Nanobody substitutions against a DUF4254 domain-containing protein from Nocardia cyriacigeorgica

The target is a DUF4254 domain-containing protein from Nocardia cyriacigeorgica, possibly one domain of it: MPIGDNMLPSADELLSAIRCGRTDGAPLREWAWQLAVLYRDLIVDARERTGIRAGISGIVHDIDSWLAGQLPNTRCGPVKGTESLGSVVARLAEAQVVACWELTRLPAGDDRVHRAWVQLAELRDGYDDLVPVVASGRIDLPRSWRGIDDAEREFNDPDYRNRARRERR

The starting binder is a nanobody, numbered sequentially from its first residue: QVQLVESGGGLVQAGGSLRLSCAASRSAIRVYSIGWYRQAPGKQRELVADISRGGSTNYADSVKGRFTIARDNAKNTAYLQMNSLKPEDTAVYYCNARPAYESGRDLWGQGTQVTVSS

Here is the predicted structure of the unmutated complex.
């Protein structure tokens, strides 16, 4: 089951978008760049973390919706993955942003710098291994869902809390 | 090319309301800080309100409590709700998008006229 457009970029193409903004109009590269912008903000802006994380979740959702639209009408692959494509791309963007941040802040020999770049290399290789498997239909990836974020939002909604109190009475 | 298009301006009587919209055509606004500026004839352009990528807002003292800035990233649009309008709010209103880390590359719309009659 091929991706008809062959529009899944390599890890290097995504990382170029993440580092430099070179998206060439490709939607997945554009989303990777947006994730990088938001992850950079997340490091420095403690007061806006909730809004920034909501933005990251929105991009992950957009990627997963886009991928669903790129696949044929079948959803039956022989192997089931546990992470959505949007989540994988977001983790790659996070790893690149963190690796660059640690290098600007710490000596190059620091254990944290080393660990960050090892993490990035592992995720990069994993993404490149995943791409052909997804493109050929040998694996089905789940869609992200907002899960705990939706539950937390509903719990903090005044209308929901008022309804819940009435029902317990 | 990213373009910002303002809409929602017009003529309104004092005490009235208008809602300005700023729509982006080619790039997601979620990676920009969005601001509204205004310029009355013979005056310098002044900041009215802005909203960060994470949702924090800031307002000029002259509009606090009357104006509300919002963004809807899913619709790729930012808004300025203007209530309790006064004749001194008469100006051309401009939408501004400021990128995260490339200062000097601000994007501006062409402006929309707001006229508040007494």
């Amino acid at each position: 089951m091929p991706i008809g457009d062959n529009m899944l970029p390599s890890a290097d193409e995504l990382l170029s978008a993440i580092r430099c903004g070179r998206t060439d109009g490709a939607p997945l590269r554009e989303w990777a760049w947006q994730l990088a912008v938001l992850y950079r903000d997340l490091i420095v802006d403690a007061r806006e973390r909730t809004g920034i994380r909501a933005g990251i979740s929105g991009i992950v959702h957009d990627i997963d919706s886009w991928l669903a639209g790129q696949l044929p009408n079948t959803r039956c692959g022989p192997v089931k993955g546990t992470e959505s494509l949007g989540s994988v791309v977001a983790r790659l963007a996070e790893a690149q942003v963190v690796a660059c941040w640690e290098l600007t802040r710490l000596p190059a020999g620091d254990d944290r710098v080393h660990r960050a770049w090892v993490q990035l290399a592992e995720l990069r290789d994993g993404y490149d291994d995943l791409v052909p498997v997804v493109a050929s239909g040998r694996i089905d990836l789940p869609r992200s869902w907002r899960g705990i974020d939706d539950a937390e939002r509903e719990f903090n909604d005044p209308d929901y809390r008022n309804r819940a109190r009435r029902e317990r009475r | 090319q990213v373009q910002l298009v303002e809409s929602g301006g017009g003529l309104v009587q004092a005490g009235g309301s208008l809602r300005l919209s700023c729509a982006a055509s080619r790039s997601a606004i979620r990676v920009y800080s969005i601001g509204w500026y205004r310029q009355a004839p013979g005056k310098q352009r002044e900041l009215v309100a802005d909203i960060s990528r994470g949702g924090s807002t800031n307002y000029a003292d002259s509009v606090k409590g009357r104006f509300t800035i919002a963004r809807d990233n899913a619709k790729n649009t930012a808004y300025l709700q203007m209530n309790s309008l006064k004749p001194e709010d008469t100006a051309v209103y401009y939408c501004n998008a400021r990128p995260a880390y490339e200062s000097g590359r601000d994007l501006w719309g062409q402006g929309t006229q707001v006229t508040v009659s007494s």

The structures and effects below are computed by a structural model, and though likely, none has been verified by experiment.

1. Status of Val31→Phe, Arg53→Glu and Gly54→Pro: predicted affinity is diminished versus the incumbent, here the starting design. In the incumbent, Val31 in CDR1 packs on the target's Gln34 and Val37, and Arg53 in CDR2 forms a salt bridge with the target's Asp41. Gly54 only grazes Glu48, Gly51 and Ile52. The variant has no placement the model trusts, so its new contacts can't be read. The likeliest problem is charge: Glu53 would set a negative side chain near Asp41. The incumbent stands.

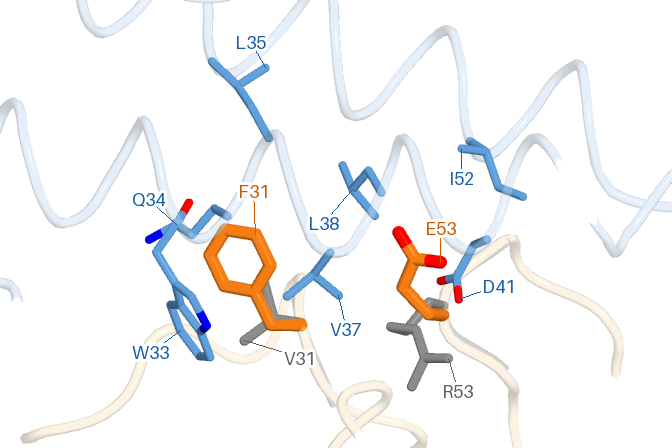
Val31→Phe and Arg53→Glu laid onto the earlier design's pose, with old side chains gray, new ones orange and target residues, including Gln34, Val37 and Asp41, blue. Throughout, dashed lines are the polar contacts of just the one model drawn; the description keeps to bonds found in a majority of the models.

2. Swapped into the incumbent, the Val31→Pro, Gly54→Ser and Tyr101→His changes are predicted to impair binding. Val31 again gives up its packing on Gln34 and Val37, and Tyr101, in CDR3, its packing on Val37. No reliable pose replaces them. Histidine is more polar than tyrosine, which may suit nonpolar Val37 poorly, but the three substitutions can't be separated. None is carried forward.

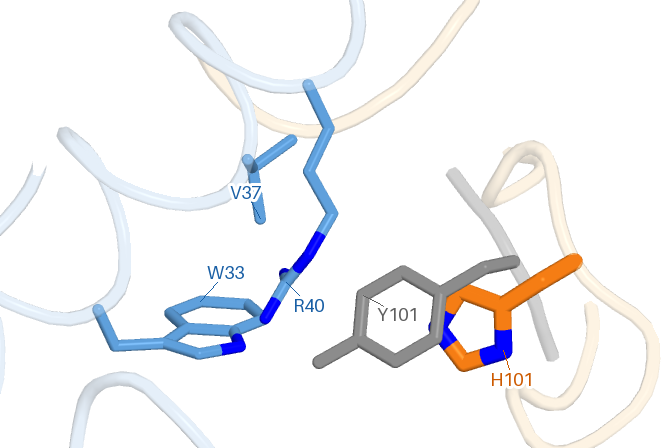
Tyr101→His laid onto the earlier design's pose, near the target's Trp33, Val37 and Arg40.

3. It seems that Arg30→Tyr, Gly54→Thr and Tyr101→Asp, placed together in the incumbent, are unfavorable to predicted binding. Arg30 in CDR1 does a lot in the incumbent: it hydrogen-bonds Gln34, packs on Ile59 and forms a salt bridge with Asp62, all on target helices. Tyrosine has no positive charge to offer Asp62, and Asp101 would bring a negative charge toward a region that includes Asp41. The variant's pose is uncertain, and the incumbent is unchanged.

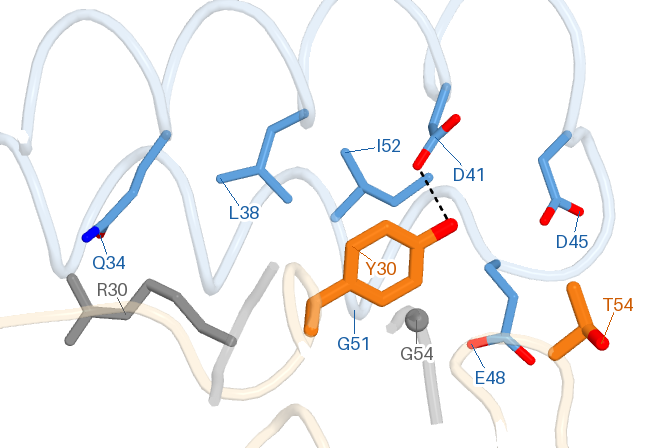
Arg30→Tyr and Gly54→Thr, with the target's Gln34, Asp41, Glu48 and Gly51 among the residues drawn.

4. Status of Ser52→Phe, Gly54→Leu and Gly55→Phe: predicted affinity is diminished versus the incumbent. All three sit in CDR2. Ser52 hydrogen-bonds the target's Glu48, Gly54 touches the same loop lightly, and Gly55 has no steady contact. Phenylalanine can't replace serine's hydrogen bond, and three bulky nonpolar side chains may crowd this polar edge. The model finds no dependable pose, and the incumbent stays.

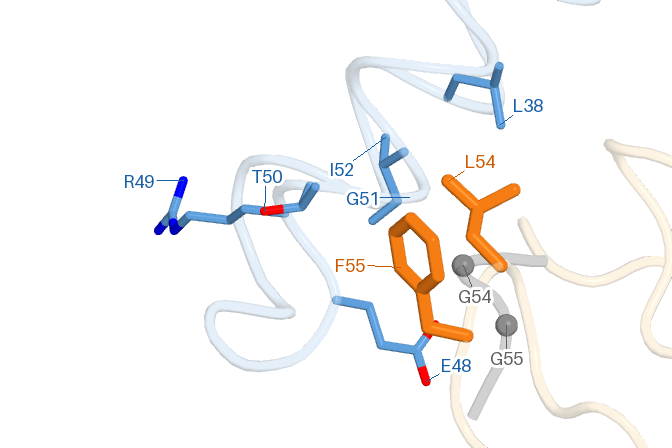
Gly54→Leu and Gly55→Phe laid onto the earlier design's pose, near the target's Glu48, Thr50, Gly51 and Ile52.

5. Swapped into the incumbent, the Val31→Ala, Ser52→His and Gly54→Ala changes are predicted to impair binding. Alanine is nonpolar like valine but smaller, so it probably fills less of the space beside Gln34 and Val37. Ser52 also loses its place next to Glu48. With no trustworthy pose, the share of each substitution stays unknown, and none is kept.

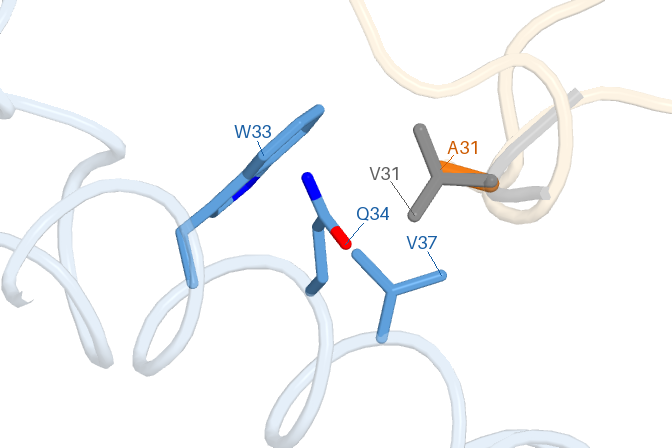
Val31→Ala laid onto the earlier design's pose, near the target's Trp33, Gln34 and Val37.

6. It seems that Gly55→Asn, Ser56→Asn and Tyr101→Trp, placed together in the incumbent, are unfavorable to predicted binding. Ser56 in CDR2 hydrogen-bonds and packs on Glu48, while Tyr101 packs on Val37. Tryptophan keeps the aromatic character at 101 but is larger, and may not fit. Asparagine at 56 could still hydrogen-bond, so polarity alone doesn't account for the result. The model reaches no confident placement, and the incumbent holds.

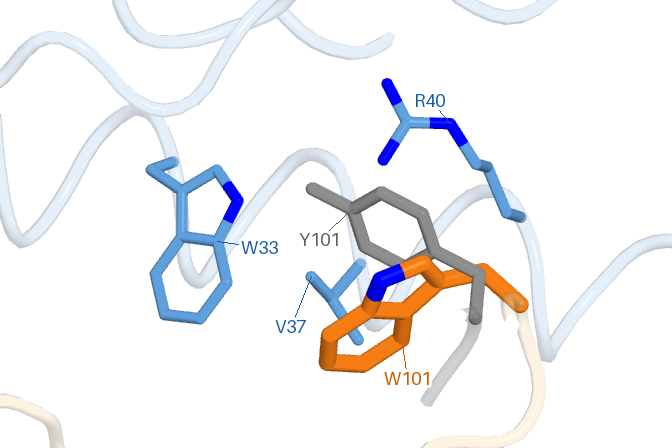
Tyr101→Trp, near the target's Trp33, Val37 and Arg40.

7. Status of Ile29→Leu, Gly54→Ser and Tyr101→Phe: predicted affinity is greatly improved over the incumbent. Tyr101 packed only on Val37; Phe101 packs on the target's Arg40, Val44 and Trp101, and its backbone hydrogen-bonds Asp41. Elsewhere, Arg26 gains packing on Trp33 and a backbone hydrogen bond to Gln34, and the backbone of Arg53 bonds Glu48. Leu29 has no steady contact, and Ser54 only grazes Glu48 and Gly51. Phenylalanine's nonpolar ring plausibly suits its new neighbors, though the three changes arrive together. All three are carried forward in the new incumbent.

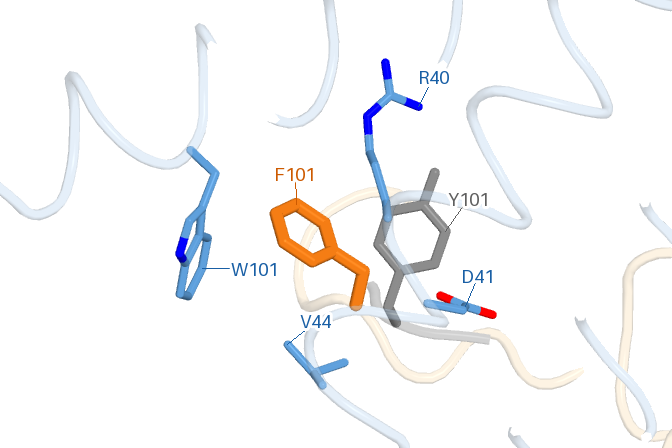
Tyr101→Phe, with the old binder laid onto the new pose, near the target's Arg40, Asp41, Val44 and Trp101.

8. Swapped into the incumbent, the Arg30→Glu, Val31→Ser and Pro99→Asp changes are predicted to impair binding severely. Arg30 still holds Gln34, Ile59 and Asp62, and Val31 now reaches Leu38 as well as Gln34 and Val37. Pro99 in CDR3 lightly touches Asp41. Glu30 and Asp99 would both place negative charge near target aspartates, a probable source of repulsion. No confident pose results, and the incumbent remains.

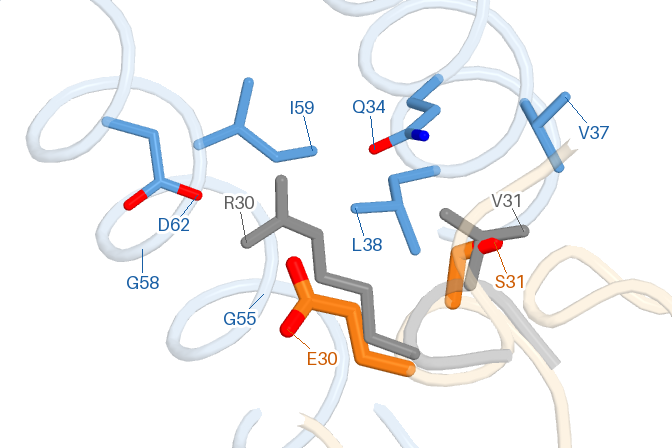
Arg30→Glu and Val31→Ser laid onto the earlier design's pose, near the target's Gln34, Val37, Leu38, Ile59 and Asp62.

9. It seems that Arg30→Val, Arg53→Leu and Ala100→Arg, placed together in the incumbent, are highly unfavorable to predicted binding. Arg53 now forms salt bridges with Asp41, Asp45 and Glu48 and packs on Asp41, Gly51 and Ile52. Ala100 packs on Asp41 and Asp45, with a backbone hydrogen bond to Asp41. Two arginines that meet acidic residues become nonpolar, and the new one at 100 evidently doesn't make up for them. The pose is unreliable, and nothing is kept.

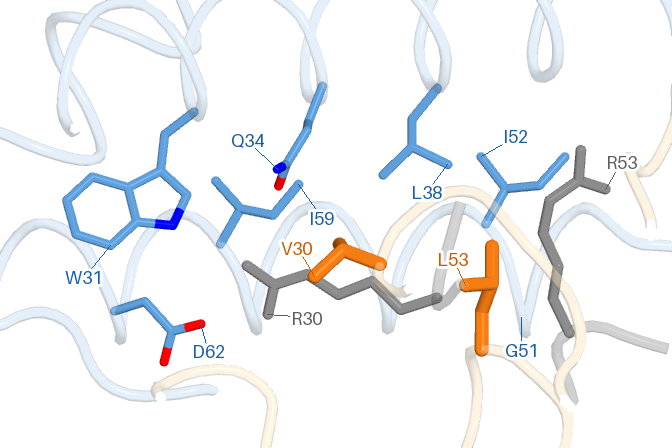
Arg53→Leu and Arg30→Val, near the target's Gln34, Gly51, Ile52, Ile59 and Asp62.

10. Status of Arg26→Thr, Ser54→Phe and Phe101→Leu: predicted affinity is greatly diminished versus the incumbent. Arg26 in CDR1 forms a salt bridge with the target's Glu30 and packs on Trp33, which uncharged, shorter threonine is unlikely to match. Leucine at 101 stays nonpolar but loses the aromatic ring. The model offers no firm pose, and the incumbent stands.

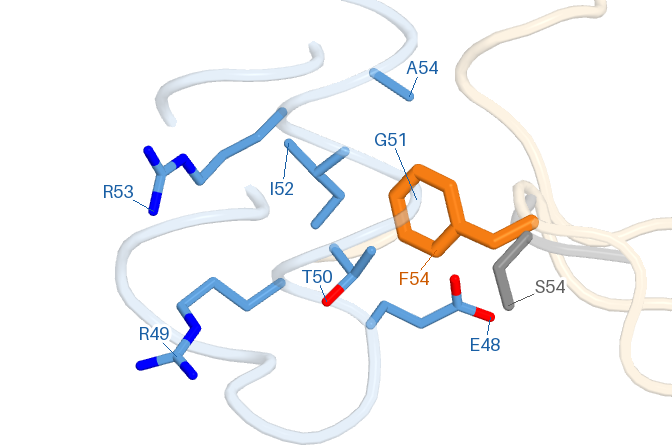
Ser54→Phe laid onto the earlier design's pose, near the target's Glu48, Thr50, Gly51 and Ile52.

11. Swapped into the incumbent, the Ser27→Thr, Ala28→Gly and Ser52→Asp changes are predicted to impair binding severely. Here the new contacts are visible. Thr27 still hydrogen-bonds Gln34, but Gly28 loses Ala28's packing on Trp33, and Asp52 packs against Glu48, a residue of like charge. Val2 also leaves Trp33, Arg26 loses its backbone bond to Gln34, and Arg53 its packing on Gly51. Repulsion at Glu48 is a reasonable partial explanation. The incumbent stays.

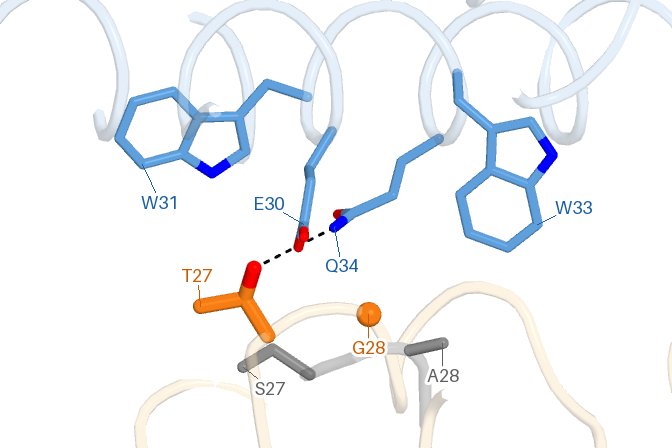
Ser27→Thr and Ala28→Gly, near the target's Glu30, Trp31, Trp33 and Gln34.

12. It seems that Arg30→Asn, Ser54→Arg and Phe101→Asn, placed together in the incumbent, are highly unfavorable to predicted binding. Asn30 could hydrogen-bond but carries no charge for Asp62. Asn101 puts a polar side chain where Phe101 packs on Arg40, Val44 and Trp101, probably a poor exchange. No confident pose emerges, and none of the three is adopted.

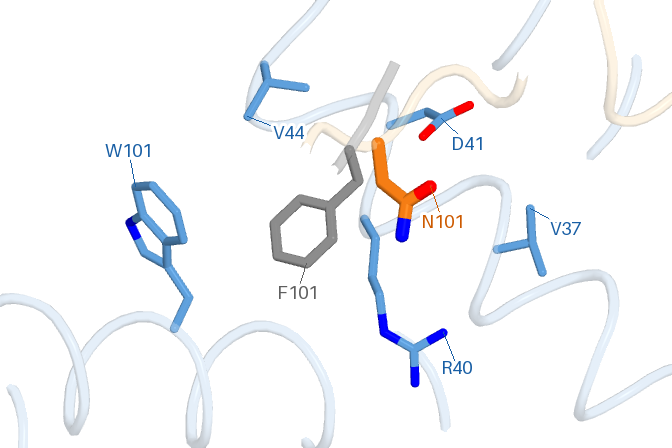
Phe101→Asn laid onto the earlier design's pose, near the target's Val37, Arg40, Asp41, Val44 and Trp101.

13. Status of Arg26→Lys, Ser33→Leu and Phe101→Tyr: predicted affinity is greatly diminished versus the incumbent. Lys26 keeps the salt bridge with Glu30 and the backbone bond to Gln34 but no longer packs on Trp33. Leu33 loses a slight touch on Glu48. Tyr101 retains every listed contact of Phe101, Ala100 stops packing on Asp41, and the backbone of Ser54 gains a bond to Glu48. These modest shifts don't explain so large a drop. The incumbent is unchanged.

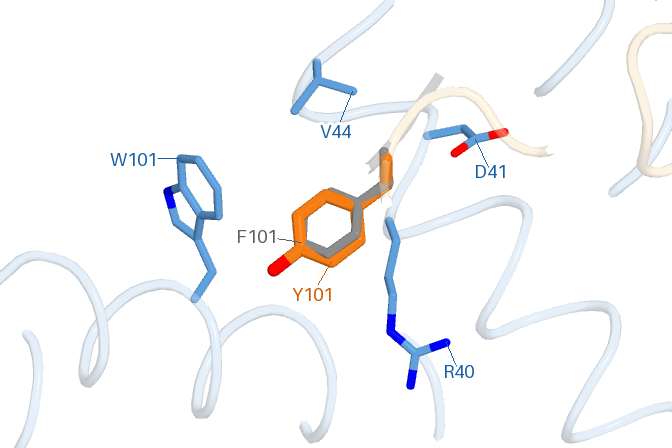
Phe101→Tyr, near the target's Arg40, Asp41, Val44 and Trp101.

14. Swapped into the incumbent, the Ala28→Phe, Ser52→Lys and Pro99→Asn changes are predicted to impair binding. Phe28 still packs on Trp33, Lys52 packs on Glu48, and Asn99 and Phe101 pack on Asp41. Yet Val2 and Arg26 both leave Trp33, and Arg26 loses its backbone bond to Gln34. Bulky Phe28 may crowd them out. The incumbent remains.

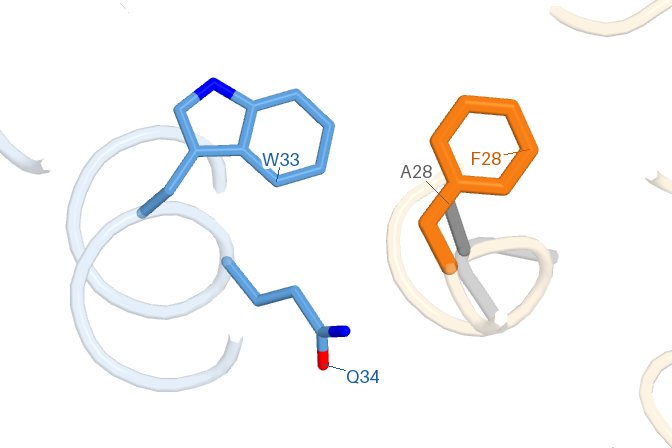
Ala28→Phe, near the target's Trp33 and Gln34.

15. It seems that Arg30→Tyr, Val31→Leu and Ser33→Arg, placed together in the incumbent, are highly unfavorable to predicted binding. Leucine is as nonpolar as valine, only larger, so any fault at 31 would lie in size. Tyr30 again lacks the charge that pairs with Asp62, perhaps the heavier loss. The pose is not dependable, and the incumbent holds.

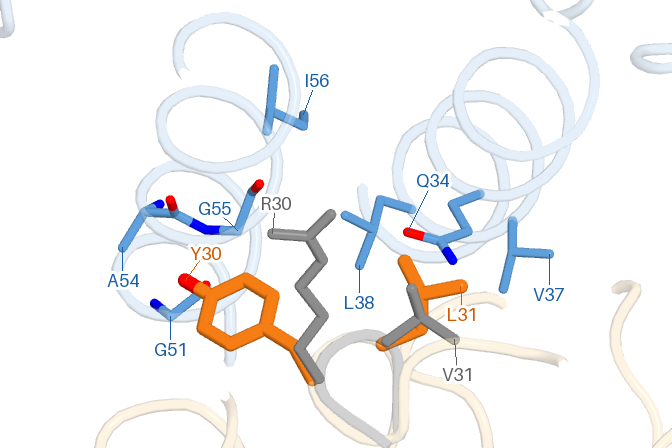
Arg30→Tyr and Val31→Leu laid onto the earlier design's pose, near the target's Gln34, Val37, Leu38 and Gly51.

16. Status of Arg26→Leu, Arg53→Gln and Phe101→Val: predicted affinity is greatly diminished versus the incumbent. Two positive charges vanish, one facing Glu30 and the other facing Asp41, Asp45 and Glu48; glutamine is polar but can't form those salt bridges. Val101 is also smaller than phenylalanine and not aromatic. Lost charge pairing is a likely contributor, though the model gives no confident pose. Nothing is carried forward.

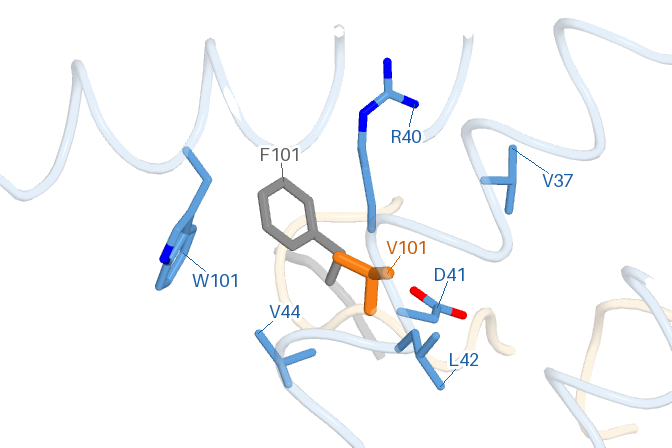
Phe101→Val laid onto the earlier design's pose, near the target's Val37, Arg40, Val44 and Trp101.

17. Swapped into the incumbent, the Pro99→Ser, Ala100→Thr and Arg105→Pro changes are predicted to boost binding. Thr100 keeps the backbone hydrogen bond to Asp41, adds a hydrogen bond to Asp45 and packs on Val44 and Asp45. Ser99 brushes Val37 and Asp41, position 105 has no steady contact before or after, and the backbone of Ser54 gains a bond to Glu48. Threonine's small polar side chain plausibly suits Asp45, though the changes aren't tested apart. All three join the incumbent.

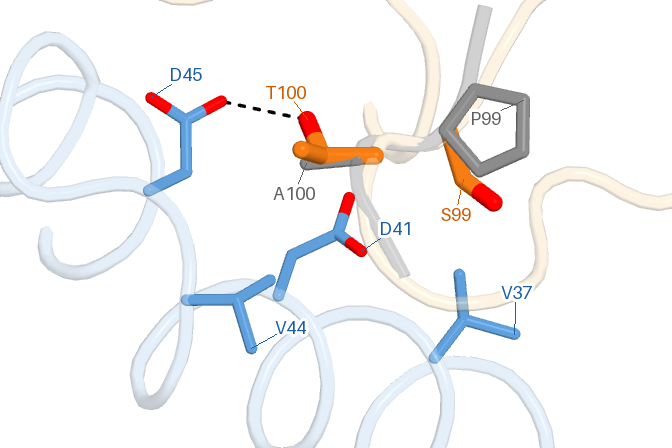
Ala100→Thr and Pro99→Ser, near the target's Val37, Asp41, Val44 and Asp45.

This last variant is the overall best, predicted to bind far more strongly than the start. It carries Ile29→Leu, Gly54→Ser, Tyr101→Phe, Pro99→Ser, Ala100→Thr and Arg105→Pro: QVQLVESGGGLVQAGGSLRLSCAASRSALRVYSIGWYRQAPGKQRELVADISRSGSTNYADSVKGRFTIARDNAKNTAYLQMNSLKPEDTAVYYCNARSTFESGPDLWGQGTQVTVSS

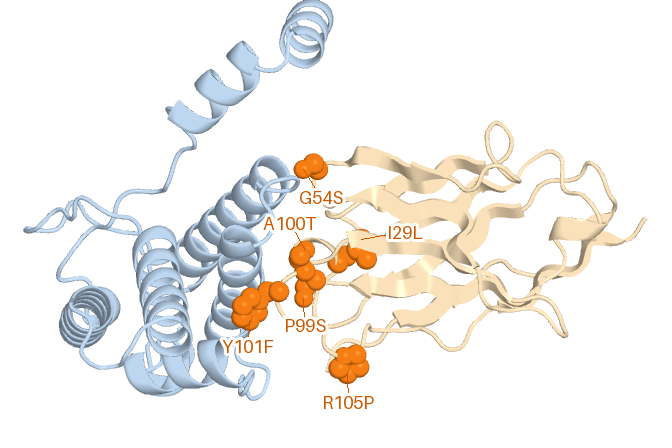
The whole final complex, target pale blue and binder pale orange, with the side chains that differ from the start as orange spheres.

What this target wants, as far as the predictions go, is positive charge around a nonpolar center. They favor arginine at 26, 30 and 53, facing Glu30, Asp62 and the Asp41, Asp45 and Glu48 group; every replacement tried there falls in a weaker variant, including lysine at 26. They favor valine at 31, beside Gln34, Val37 and Leu38, where smaller, larger and polar substitutes all accompany losses.

At 101 they favor phenylalanine, against Arg40, Val44 and the target's Trp101. Tyrosine can make the same contacts, yet its return coincides with a large loss that remains unexplained. Small side chains look best at 28, by Trp33, and at 52 and 54, by Glu48, with threonine at 100 by Asp45. The patterns advise against added negative charge near the acidic residues and against bulk in CDR2. Since every variant combines three substitutions, these remain preferences for whole combinations, not proven effects of single residues.